The target is excinuclease ABC subunit C from the Bacteroidota/Chlorobiota group, possibly a single domain of it: MAHSVYILQSEENGRYCVGRSQNPERRVEHHNSTSTGFTARCRPWRLVFQQEFSTKDEAIQAEKLLKGWKSRKMTRYVVEGTIDLEERIGDT

The starting binder is an antibody Fv: VH: EVQLQESGPSLVKPSQTLSLTCSVTGVPVALLRGNWIRKFPGNKFEYMGYINEAGTLYYNPSLKSRISFTRDTSKNQFYLKLNSVTTEDTATYYCAIAAPRIWGAGTTVTVSS VL: DVVMTQSPVSLPVSLGDQASISCRSSQSLLRSNGNTYLHWFLQKPGQSPKLLIYKASNRASGVPDRFSGSGSGTDFTFKISRVEAEDLGVYFCFQRSHGSRTFGGGTKLEIK

The predicted pose of the binder on its target:
């Protein structure tokens, strides 16, 4: 089973949304068509990063790390490939 | 834009210590795993080791007795020292980050009498 | 150490040909977490290495789909479906599935 971490970027204001999904492309369609509130105000969203992990636990750890930084700058480093999530969570 | 640049001597005599600097721009070095890799004449690469964001070190066992890595977060640099060099340490030395995905330009070091 | 053996050492091609490069490891690269940390790099003359394929089969960002990787365990293959002039250089496999991190000996892709 695929366990992907994804990052969306708002074309409206450049803000990021981080999540986990088995199908990141379907998730971006959901955010752009049926979302409400903050997510709807930021439409359209673009899928700017995804990474598949071999286990659910790895994907959970990666999502937690990414969200835990609470930093647009850190999220951008991941999108740009400056920080590698898999290296950070699984390799000493 | 993240950039890495190696600097140091281009010529070192046998038995001396080789000291190289990787200067990083565009990201704090404290957030990175800094790798050192060298390429010998004849297109042979050797992974030398890393210093990670926590300061944890890994050294290639073949180099372990001669090599050390450090960093200076205020200068945004990380460093390689290789003791007791021989002509077999002649190589192009690279620093690299992110799996490694991003590499410096490389610096060629010749060890010769 | 895990020894990485690449073949061929030199691969002469015509533009538009398919190219295929083999990398074999002395030990399985499959980790207990289910990942295989086998990467493919290209180094063009005068340039730094560029990551093309990570974890055996995943294309790095911005890498054209004519590049592909496959394999598992100890046997890995890198392919270019249609060689272009910009693809010429030396290709390296690299593993970090073990504590020692090791490179293959390289394959020079060059014009016939």
């Amino acid at each position: 089973m695929a366990h992907s971490v994804y990052i969306l970027q708002s074309e409206e204001n450049g803000r990021y949304c981080v999540g986990r999904s088995q199908n990141p492309e379907r998730r971006v369609e959901h955010h752009n068509s049926t979302s409400t509130g903050f997510t709807a105000r930021c439409r359209p969203w673009r899928l700017v990063f995804q990474q598949e992990f071999s286990t659910k636990d790895e994907a959970i750890q990666a999502e937690k790390l990414l969200k835990g930084w609470k930093s647009r700058k850190m999220t951008r480093y991941v999108v740009e490939g400056t920080i590698d999530l898999e290296e950070r969570i699984g390799d000493t | 834009e993240v950039q890495l640049q190696e600097s140091g001597p281009s010529l070192v005599k046998p038995s001396q210590t080789l000291s190289l600097t990787c200067s990083v721009t565009g990201v704090p070095v404290a957030l990175l795993r800094g790798n050192w890799i060298r390429k010998f004449p004849g297109n042979k690469f050797e992974y030398m080791g890393y210093i990670n964001e926590a300061g944890t070190l890994y050294y290639n066992p073949s180099l372990k007795s001669r090599i050390s890595f450090t960093r200076d977060t205020s200068k945004n640099q990380f460093y390689l020292k290789l003791n007791s060099v021989t002509t077999e340490d002649t190589a192009t030395y690279y620093c690299a980050i992110a799996a490694p995905r991003i590499w410096g330009a490389g610096t060629t070091v010749t060890v010769s009498s | 150490d895990v020894v990485m053996t690449q073949s061929p050492v030199s691969l002469p091609v015509s533009l538009g040909d398919q190219a295929s490069i083999s990398c074999r490891s002395s030990q399985s690269l499959l980790r207990s977490n289910g990942n295989t940390y086998l990467h493919w790099f290209l180094q063009k003359p005068g340039q730094s290495p560029k990551l093309l394929i990570y974890k055996a089969s995943n294309r790095a960002s911005g890498v054209p789909d004519r590049f592909s990787g496959s394999g598992s365990g100890t046997d890995f293959t890198f392919k270019i479906s249609r060689v272009e002039a910009e693809d010429l250089g030396v290709y390296f496999c690299f593993q970090r599935s073990h504590g020692s991190r090791t490179f293959g000996g390289g394959t020079k892709l060059e014009i016939k």

The site is largely helical, with a nonpolar patch around target Met74, Tyr77 and Thr82 beside an acidic stretch, Asp84, Glu86, Glu87 and Asp91, interrupted by Arg88. Numbering is sequential along each chain and follows no antibody scheme. All structures and outcomes here are computed predictions about the interface, not measurements. Each design modifies the current lead, initially the starting binder.

The variant with heavy-chain Arg33→Ile + light-chain Arg96→Glu + light-chain Arg101→Lys is predicted to engage the target less strongly than the current lead. All three arginines form salt bridges with target Asp91. Ile33 instead rests against target Glu87 and Thr92, and neither new light-chain residue keeps a lasting contact. Leaving Asp91 without these positive partners probably contributes.

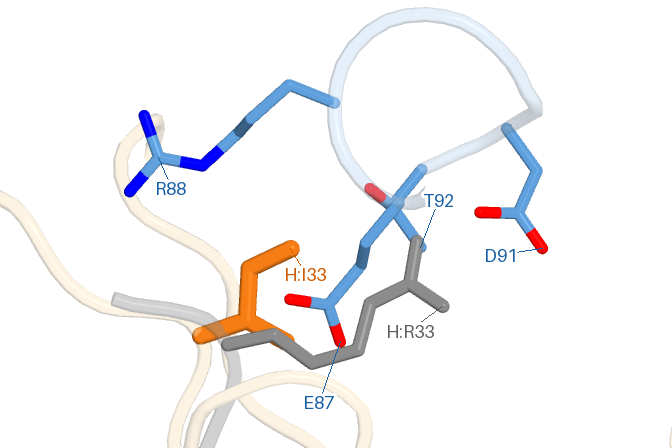
Heavy-chain Arg33→Ile near target Glu87, Arg88, Asp91 and Thr92, with the old side chain gray, the new one orange and target residues blue. These views use one predicted model apiece and draw its polar contacts as dashes; some don't hold up in repeat predictions, and the text doesn't count them.

The heavy-chain Leu31→Thr + Arg33→Glu + Tyr50→Phe form is predicted to perform far worse than the current lead. It cannot be placed reliably, so we reason from the old contacts. Threonine offers target Met74 and Tyr77 less nonpolar surface, glutamate would face acidic target Asp91, and phenylalanine lacks the hydroxyl for bonding to the target Thr92 backbone.

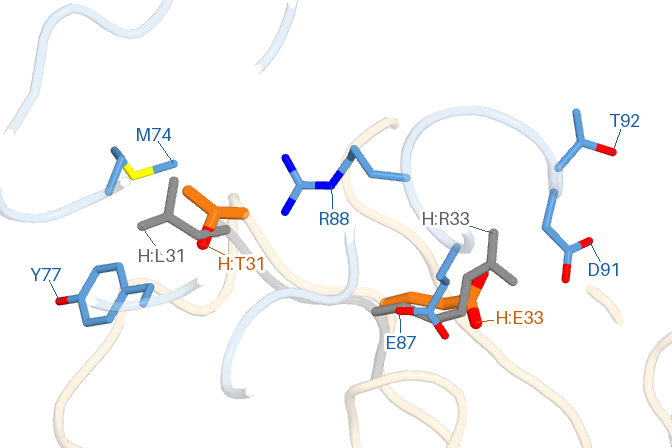
Heavy-chain Leu31→Thr + Arg33→Glu laid onto the earlier pose, near target Met74, Tyr77, Glu87 and Asp91.

For heavy-chain Glu53→Tyr + Pro100→Asn, the prediction flags an affinity gain. Glu53 forms a salt bridge with target Arg88, whereas the tyrosine lies against both Arg88 and Asp91. Heavy-chain Arg33 gains a bridge to target Glu87, although both light-chain bridges to Asp91 disappear. The broad ring may help, but position 100, without steady contact before or after, could act through loop shape. This design becomes the current lead.

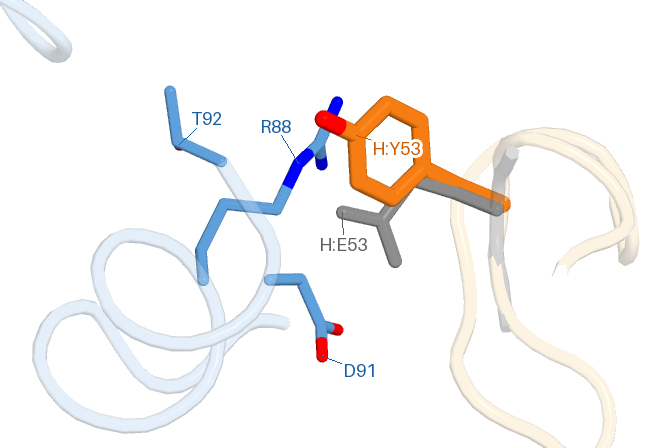
Heavy-chain Glu53→Tyr beside target Arg88, Asp91 and Thr92.

Next is heavy-chain Leu32→Phe + Tyr53→Phe, and predicted affinity worsens sharply. In the lead, Leu32 only grazes target Thr82, while Tyr53 meets target Arg88 and Asp91. Added bulk or the missing hydroxyl could matter, but no dependable structure emerges to distinguish them.

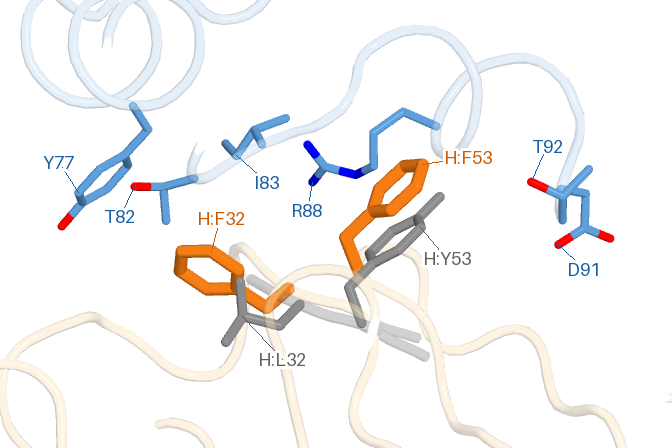
Heavy-chain Leu32→Phe + Tyr53→Phe with target Tyr77, Thr82, Arg88 and Asp91.

Carrying heavy-chain Arg33→Asn + Ala98→Leu, the modelled complex appears far less stable than the current lead. Its geometry is uncertain, but neutral asparagine cannot replace the salt bridges to target Glu87 and Asp91. Leucine may also crowd the place where alanine meets target Thr82.

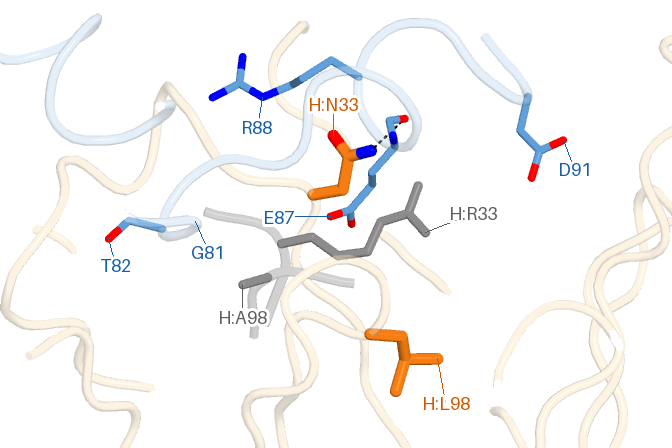
Heavy-chain Arg33→Asn + Ala98→Leu with target Thr82, Glu87 and Asp91.

The heavy-chain Leu31→Asp + Gly34→Trp + Tyr53→Asp variant is expected to engage the target much less strongly than the current lead. Asp31 stays against target Met74 and Tyr77, adding a hydrogen bond to Tyr77 and a salt bridge to Lys73. Asp53 bridges to target Arg88 but leaves Asp91, and Trp34 finds no steady partner. Meanwhile, heavy-chain Val27 loses target Thr82, and heavy-chain Pro28 loses target Tyr77. New salt bridges may not repay the cost of disturbing a nonpolar patch.

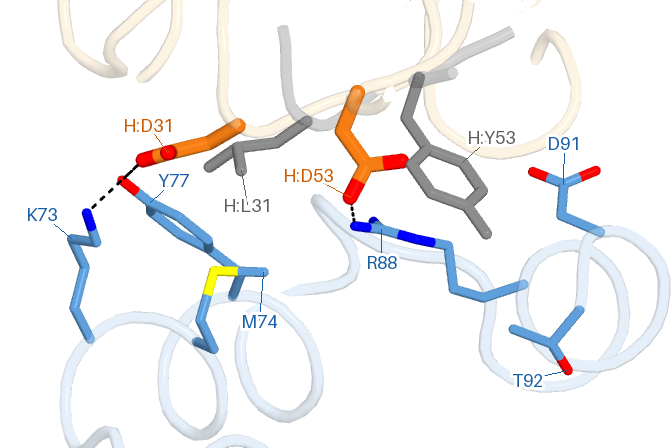
Heavy-chain Leu31→Asp + Tyr53→Asp with target Lys73, Met74, Tyr77 and Arg88.

Against the target, the heavy-chain Arg33→Tyr + Tyr53→Glu form is predicted to perform worse than the current lead. Tyr33 still touches target Glu87 but forms neither of arginine's salt bridges. Glu53 recovers its bridge to target Arg88 while giving up contact with Asp91. Both changes withdraw from that aspartate, a plausible cause.

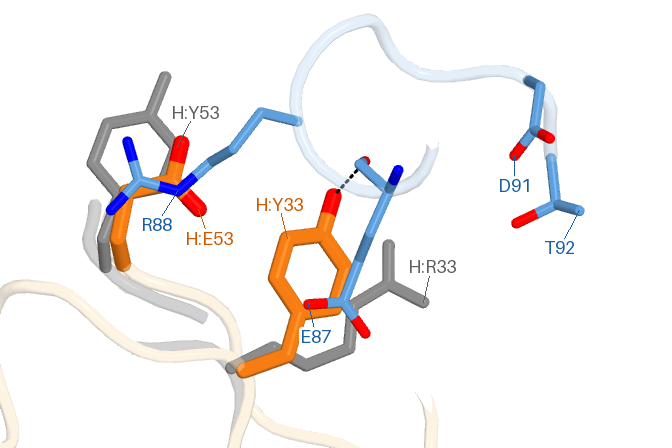
Heavy-chain Arg33→Tyr + Tyr53→Glu near target Glu87, Arg88 and Asp91.

Heavy-chain Ala98→Leu + Ile102→Ser is flagged for a large predicted affinity loss. Leu98 keeps contact with target Thr82, while Ser102 loses a glancing contact with target Gly81. Heavy-chain Val2 also leaves Thr82, and heavy-chain Arg101 loses its hydrogen bond to the Gly81 backbone. The changed side-chain sizes may displace these neighbours.

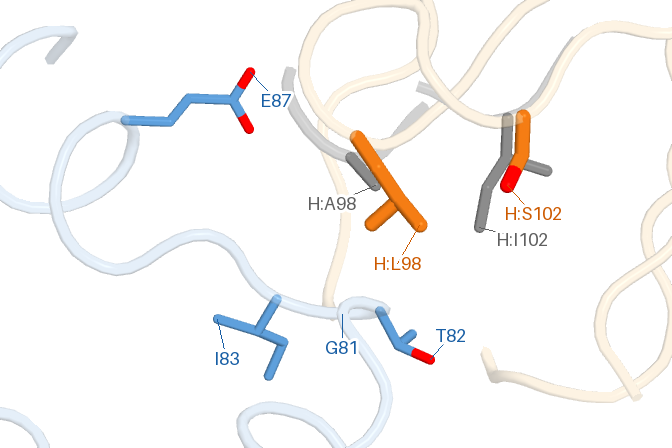
Heavy-chain Ala98→Leu + Ile102→Ser near target Gly81, Thr82 and Ile83.

With heavy-chain Leu31→Asp + heavy-chain Tyr53→Asp + light-chain Asn35→Asp, computed affinity worsens greatly. The heavy-chain aspartates again bridge to target Lys73 and Arg88. Light-chain position 35 keeps its hydrogen bond to target Ser54, loses the one to Glu58 and brings negative charge near Glu86. Both designs with this heavy-chain pair fare poorly, perhaps because Asp31 must shed water to lie against target Met74 and Tyr77.

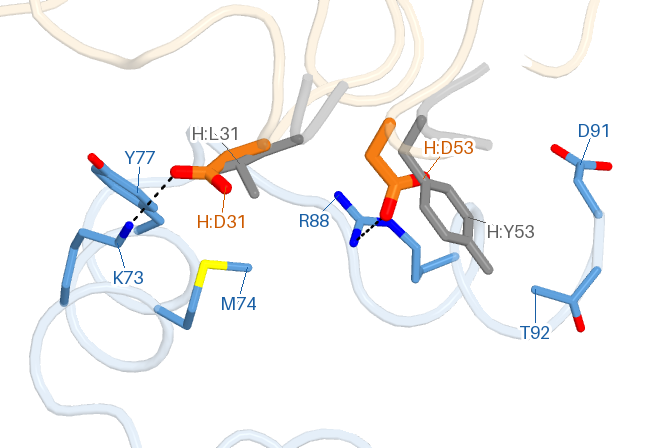
Heavy-chain Leu31→Asp + Tyr53→Asp among target Lys73, Met74, Tyr77, Arg88 and Asp91.

Carrying heavy-chain Tyr53→His + Ala99→Pro, the modelled complex appears about as stable as the current lead. Histidine preserves the contacts with target Arg88 and Asp91 and adds a hydrogen bond to Arg88. Proline, lacking an amide hydrogen, loses alanine's backbone bond to target Glu87, and heavy-chain Arg101 loses its bridge to target Asp84. Gains and losses may cancel, and neither substitution is kept.

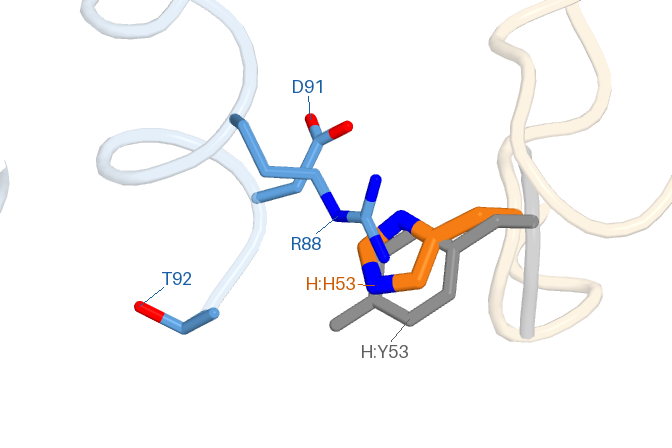
Heavy-chain Tyr53→His beside target Arg88, Asp91 and Thr92.

The heavy-chain Ala98→Glu + heavy-chain Arg101→Tyr + light-chain Asn35→Leu variant is predicted to engage the target far less strongly than the current lead. No trustworthy placement emerges. Chemically, it puts a larger, charged group by target Thr82, removes the positive partner of target Asp84, and removes the amide that bonds to target Ser54 and Glu58.

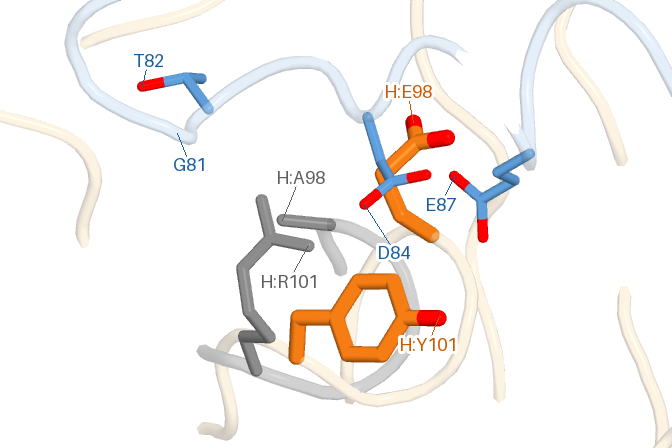
Heavy-chain Ala98→Glu + Arg101→Tyr laid onto the earlier pose, near target Gly81, Thr82 and Asp84.

The heavy-chain Val27→Tyr + heavy-chain Asn52→Tyr + light-chain Asn35→Thr form is expected to perform far worse than the current lead. In the lead, Val27 nestles against target Tyr77 and Thr82, Asn52 touches target Asp91, and Asn35 bonds to target Ser54 and Glu58. Two large rings may not fit, although the new arrangement is too uncertain to tell.

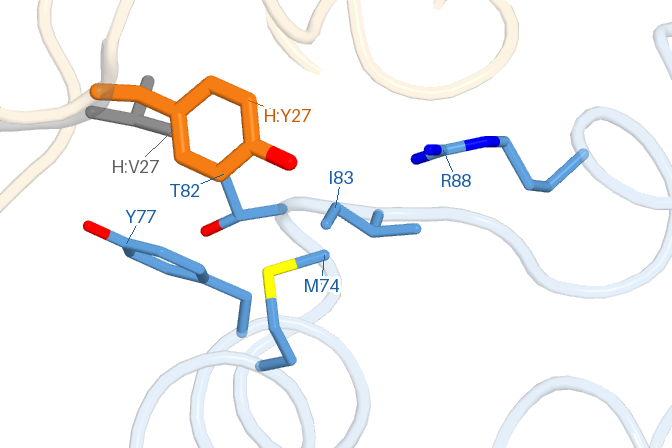
Heavy-chain Val27→Tyr laid onto the earlier pose, near target Met74, Tyr77 and Thr82.

For heavy-chain Leu31→Val + light-chain Asn35→Asp, the prediction points to an affinity gain. Valine retains leucine's contacts with target Met74 and Tyr77 and its backbone bond to target Arg88, and also reaches target Ile83. Asp35 keeps the bond to target Ser54 but sits near the like charges of Glu58 and Glu86. Better nonpolar fit may outweigh that repulsion, though neither substitution is tested alone. Both enter the current lead.

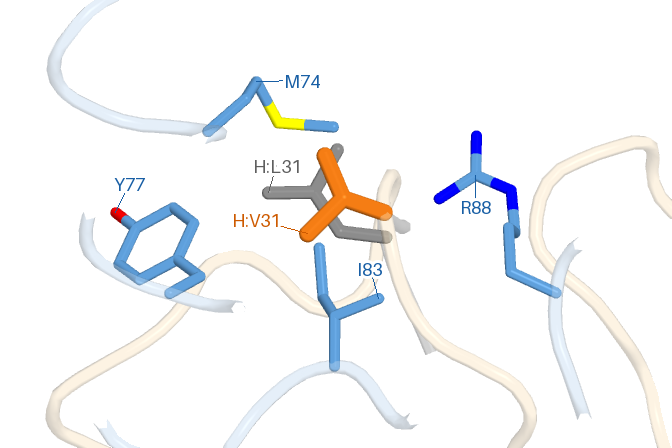
Heavy-chain Leu31→Val with target Met74, Tyr77, Ile83 and Arg88.

Next is heavy-chain Gly26→Arg + heavy-chain Arg33→Lys + light-chain Ala60→Leu, and predicted affinity improves. Lysine keeps the salt bridge to target Asp91 and touches Glu87 without bridging to it. Position 26 still only brushes target Tyr77, and position 60 has no steady contact either way. The contacts do not explain the gain. All three substitutions are carried forward.

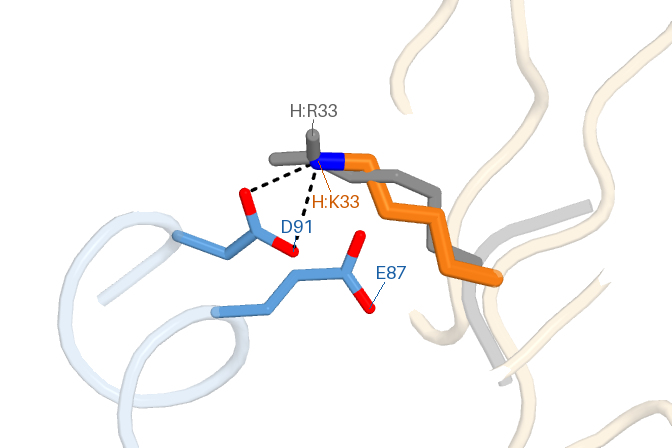
Heavy-chain Arg33→Lys beside target Glu87 and Asp91.

Carrying heavy-chain Thr56→Asn + light-chain Thr36→Asn, the modelled complex appears about as stable as the current lead. Neither position holds onto the target before or after, which fits the little effect of these polar exchanges. The lead is unchanged.

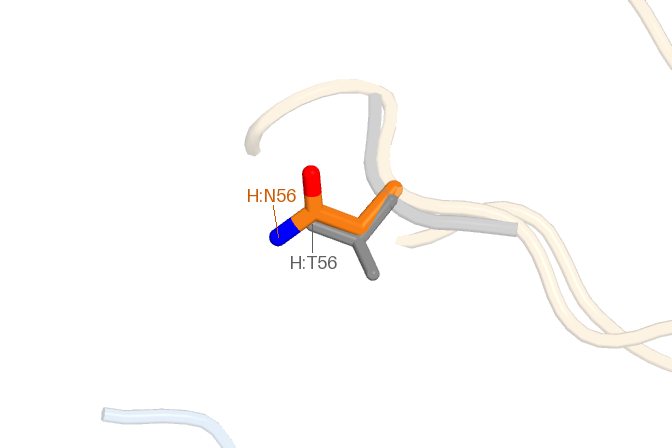
Heavy-chain Thr56→Asn, with no target residue close enough to draw.

The heavy-chain Arg101→Phe + light-chain Asn33→Asp + light-chain Asp35→Asn variant is predicted to engage the target much less strongly than the current lead. Phenylalanine loses both the salt bridge to target Asp84 and the bond to the Gly81 backbone. Light-chain Asp33 replaces a hydrogen bond to target Glu58 with a close like charge. The restored Asn35 bonds to target Ser54 and Glu86, apparently too little compensation.

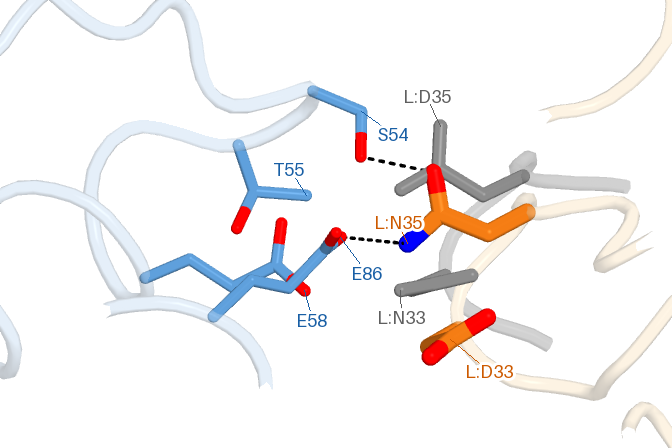
Light-chain Asn33→Asp + Asp35→Asn near target Ser54, Thr55, Glu58 and Glu86.

Against the target, the heavy-chain Lys33→Ala + Ala99→Val form is predicted to perform far worse than the current lead. Ala33 loses the bridge to target Asp91 and scarcely reaches Glu87. Val99 still touches target Asp84 and Glu87 but loses the backbone hydrogen bond, and heavy-chain Arg101 no longer bridges to Asp84. The acidic stretch is probably left with too few partners.

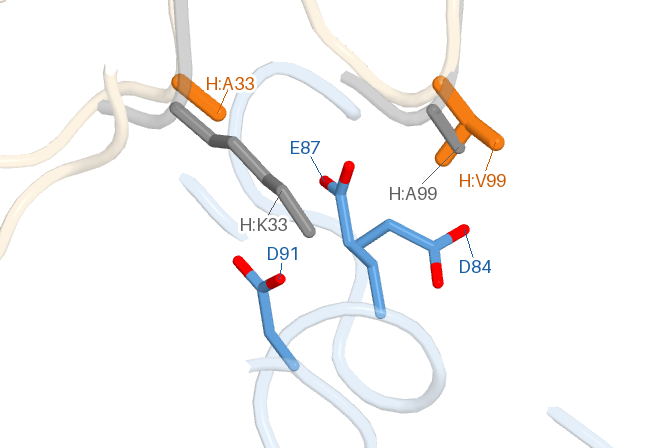
Heavy-chain Lys33→Ala + Ala99→Val with target Asp84, Glu87 and Asp91.

Heavy-chain Pro28→Tyr + Lys33→His + Ala98→Val is flagged for a large predicted affinity loss. Position 28 trades target Tyr77 for contact and a hydrogen bond with Lys73. Histidine, usually neutral, touches target Glu87 and Asp91 without a salt bridge, although light-chain Arg101 regains one to Asp91. Val98 still meets target Thr82, but heavy-chain Ile102 loses its contact there, suggesting crowding.

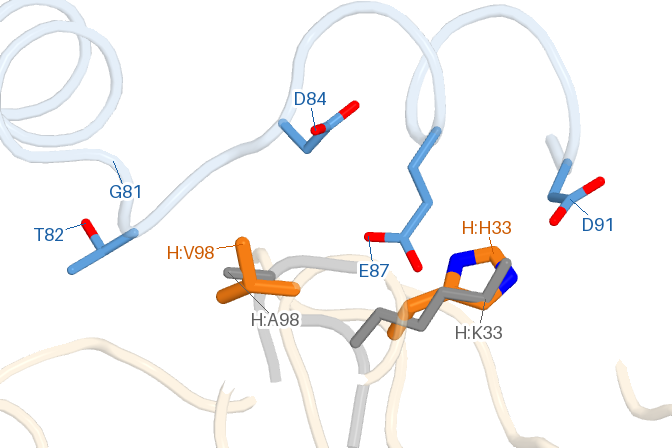
Heavy-chain Lys33→His + Ala98→Val near target Thr82, Asp84, Glu87 and Asp91.

The best design overall combines heavy-chain Gly26→Arg + Leu31→Val + Arg33→Lys + Glu53→Tyr + Pro100→Asn with light-chain Asn35→Asp + Ala60→Leu. Its interface is modelled with confidence, and it is predicted to bind far better than the starting binder.

Its sequence is: VH: EVQLQESGPSLVKPSQTLSLTCSVTRVPVAVLKGNWIRKFPGNKFEYMGYINYAGTLYYNPSLKSRISFTRDTSKNQFYLKLNSVTTEDTATYYCAIAANRIWGAGTTVTVSS VL: DVVMTQSPVSLPVSLGDQASISCRSSQSLLRSNGDTYLHWFLQKPGQSPKLLIYKASNRLSGVPDRFSGSGSGTDFTFKISRVEAEDLGVYFCFQRSHGSRTFGGGTKLEIK

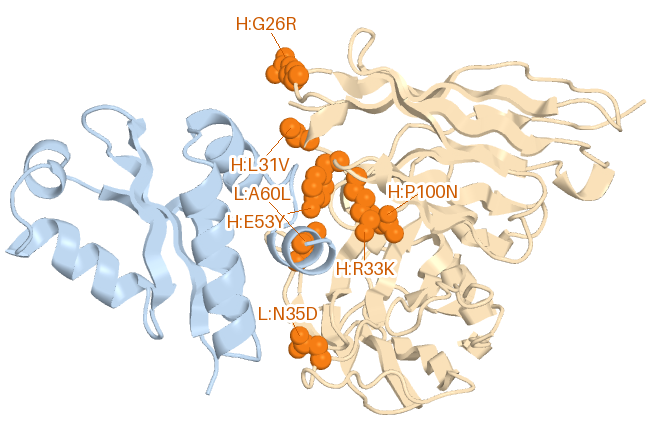
The whole final complex, with the target pale blue, the binder pale orange and side chains that differ from the start as orange spheres.

For this target, the predictions favor positive charge facing the acidic stretch: lysine or arginine at heavy-chain 33 for target Asp91, and heavy-chain Arg101 for target Asp84. At the nonpolar patch they favor compact side chains, namely heavy-chain Val27, Pro28, Val31 and Ala98. A polar ring, tyrosine or possibly histidine, suits heavy-chain 53 beside target Arg88. The favored model also bonds the heavy-chain Ala99 backbone to target Glu87, light-chain Tyr37 and Lys55 to target Glu86, and light-chain Asn33 to target Glu58.

Because the substitutions come in groups, these preferences are inferences. With that caution, the predictions favor avoiding loss of positive charge at heavy-chain 33 or 101, anything larger than alanine at heavy-chain 98, and paired aspartates at heavy-chain 31 and 53, even when they offer new salt bridges.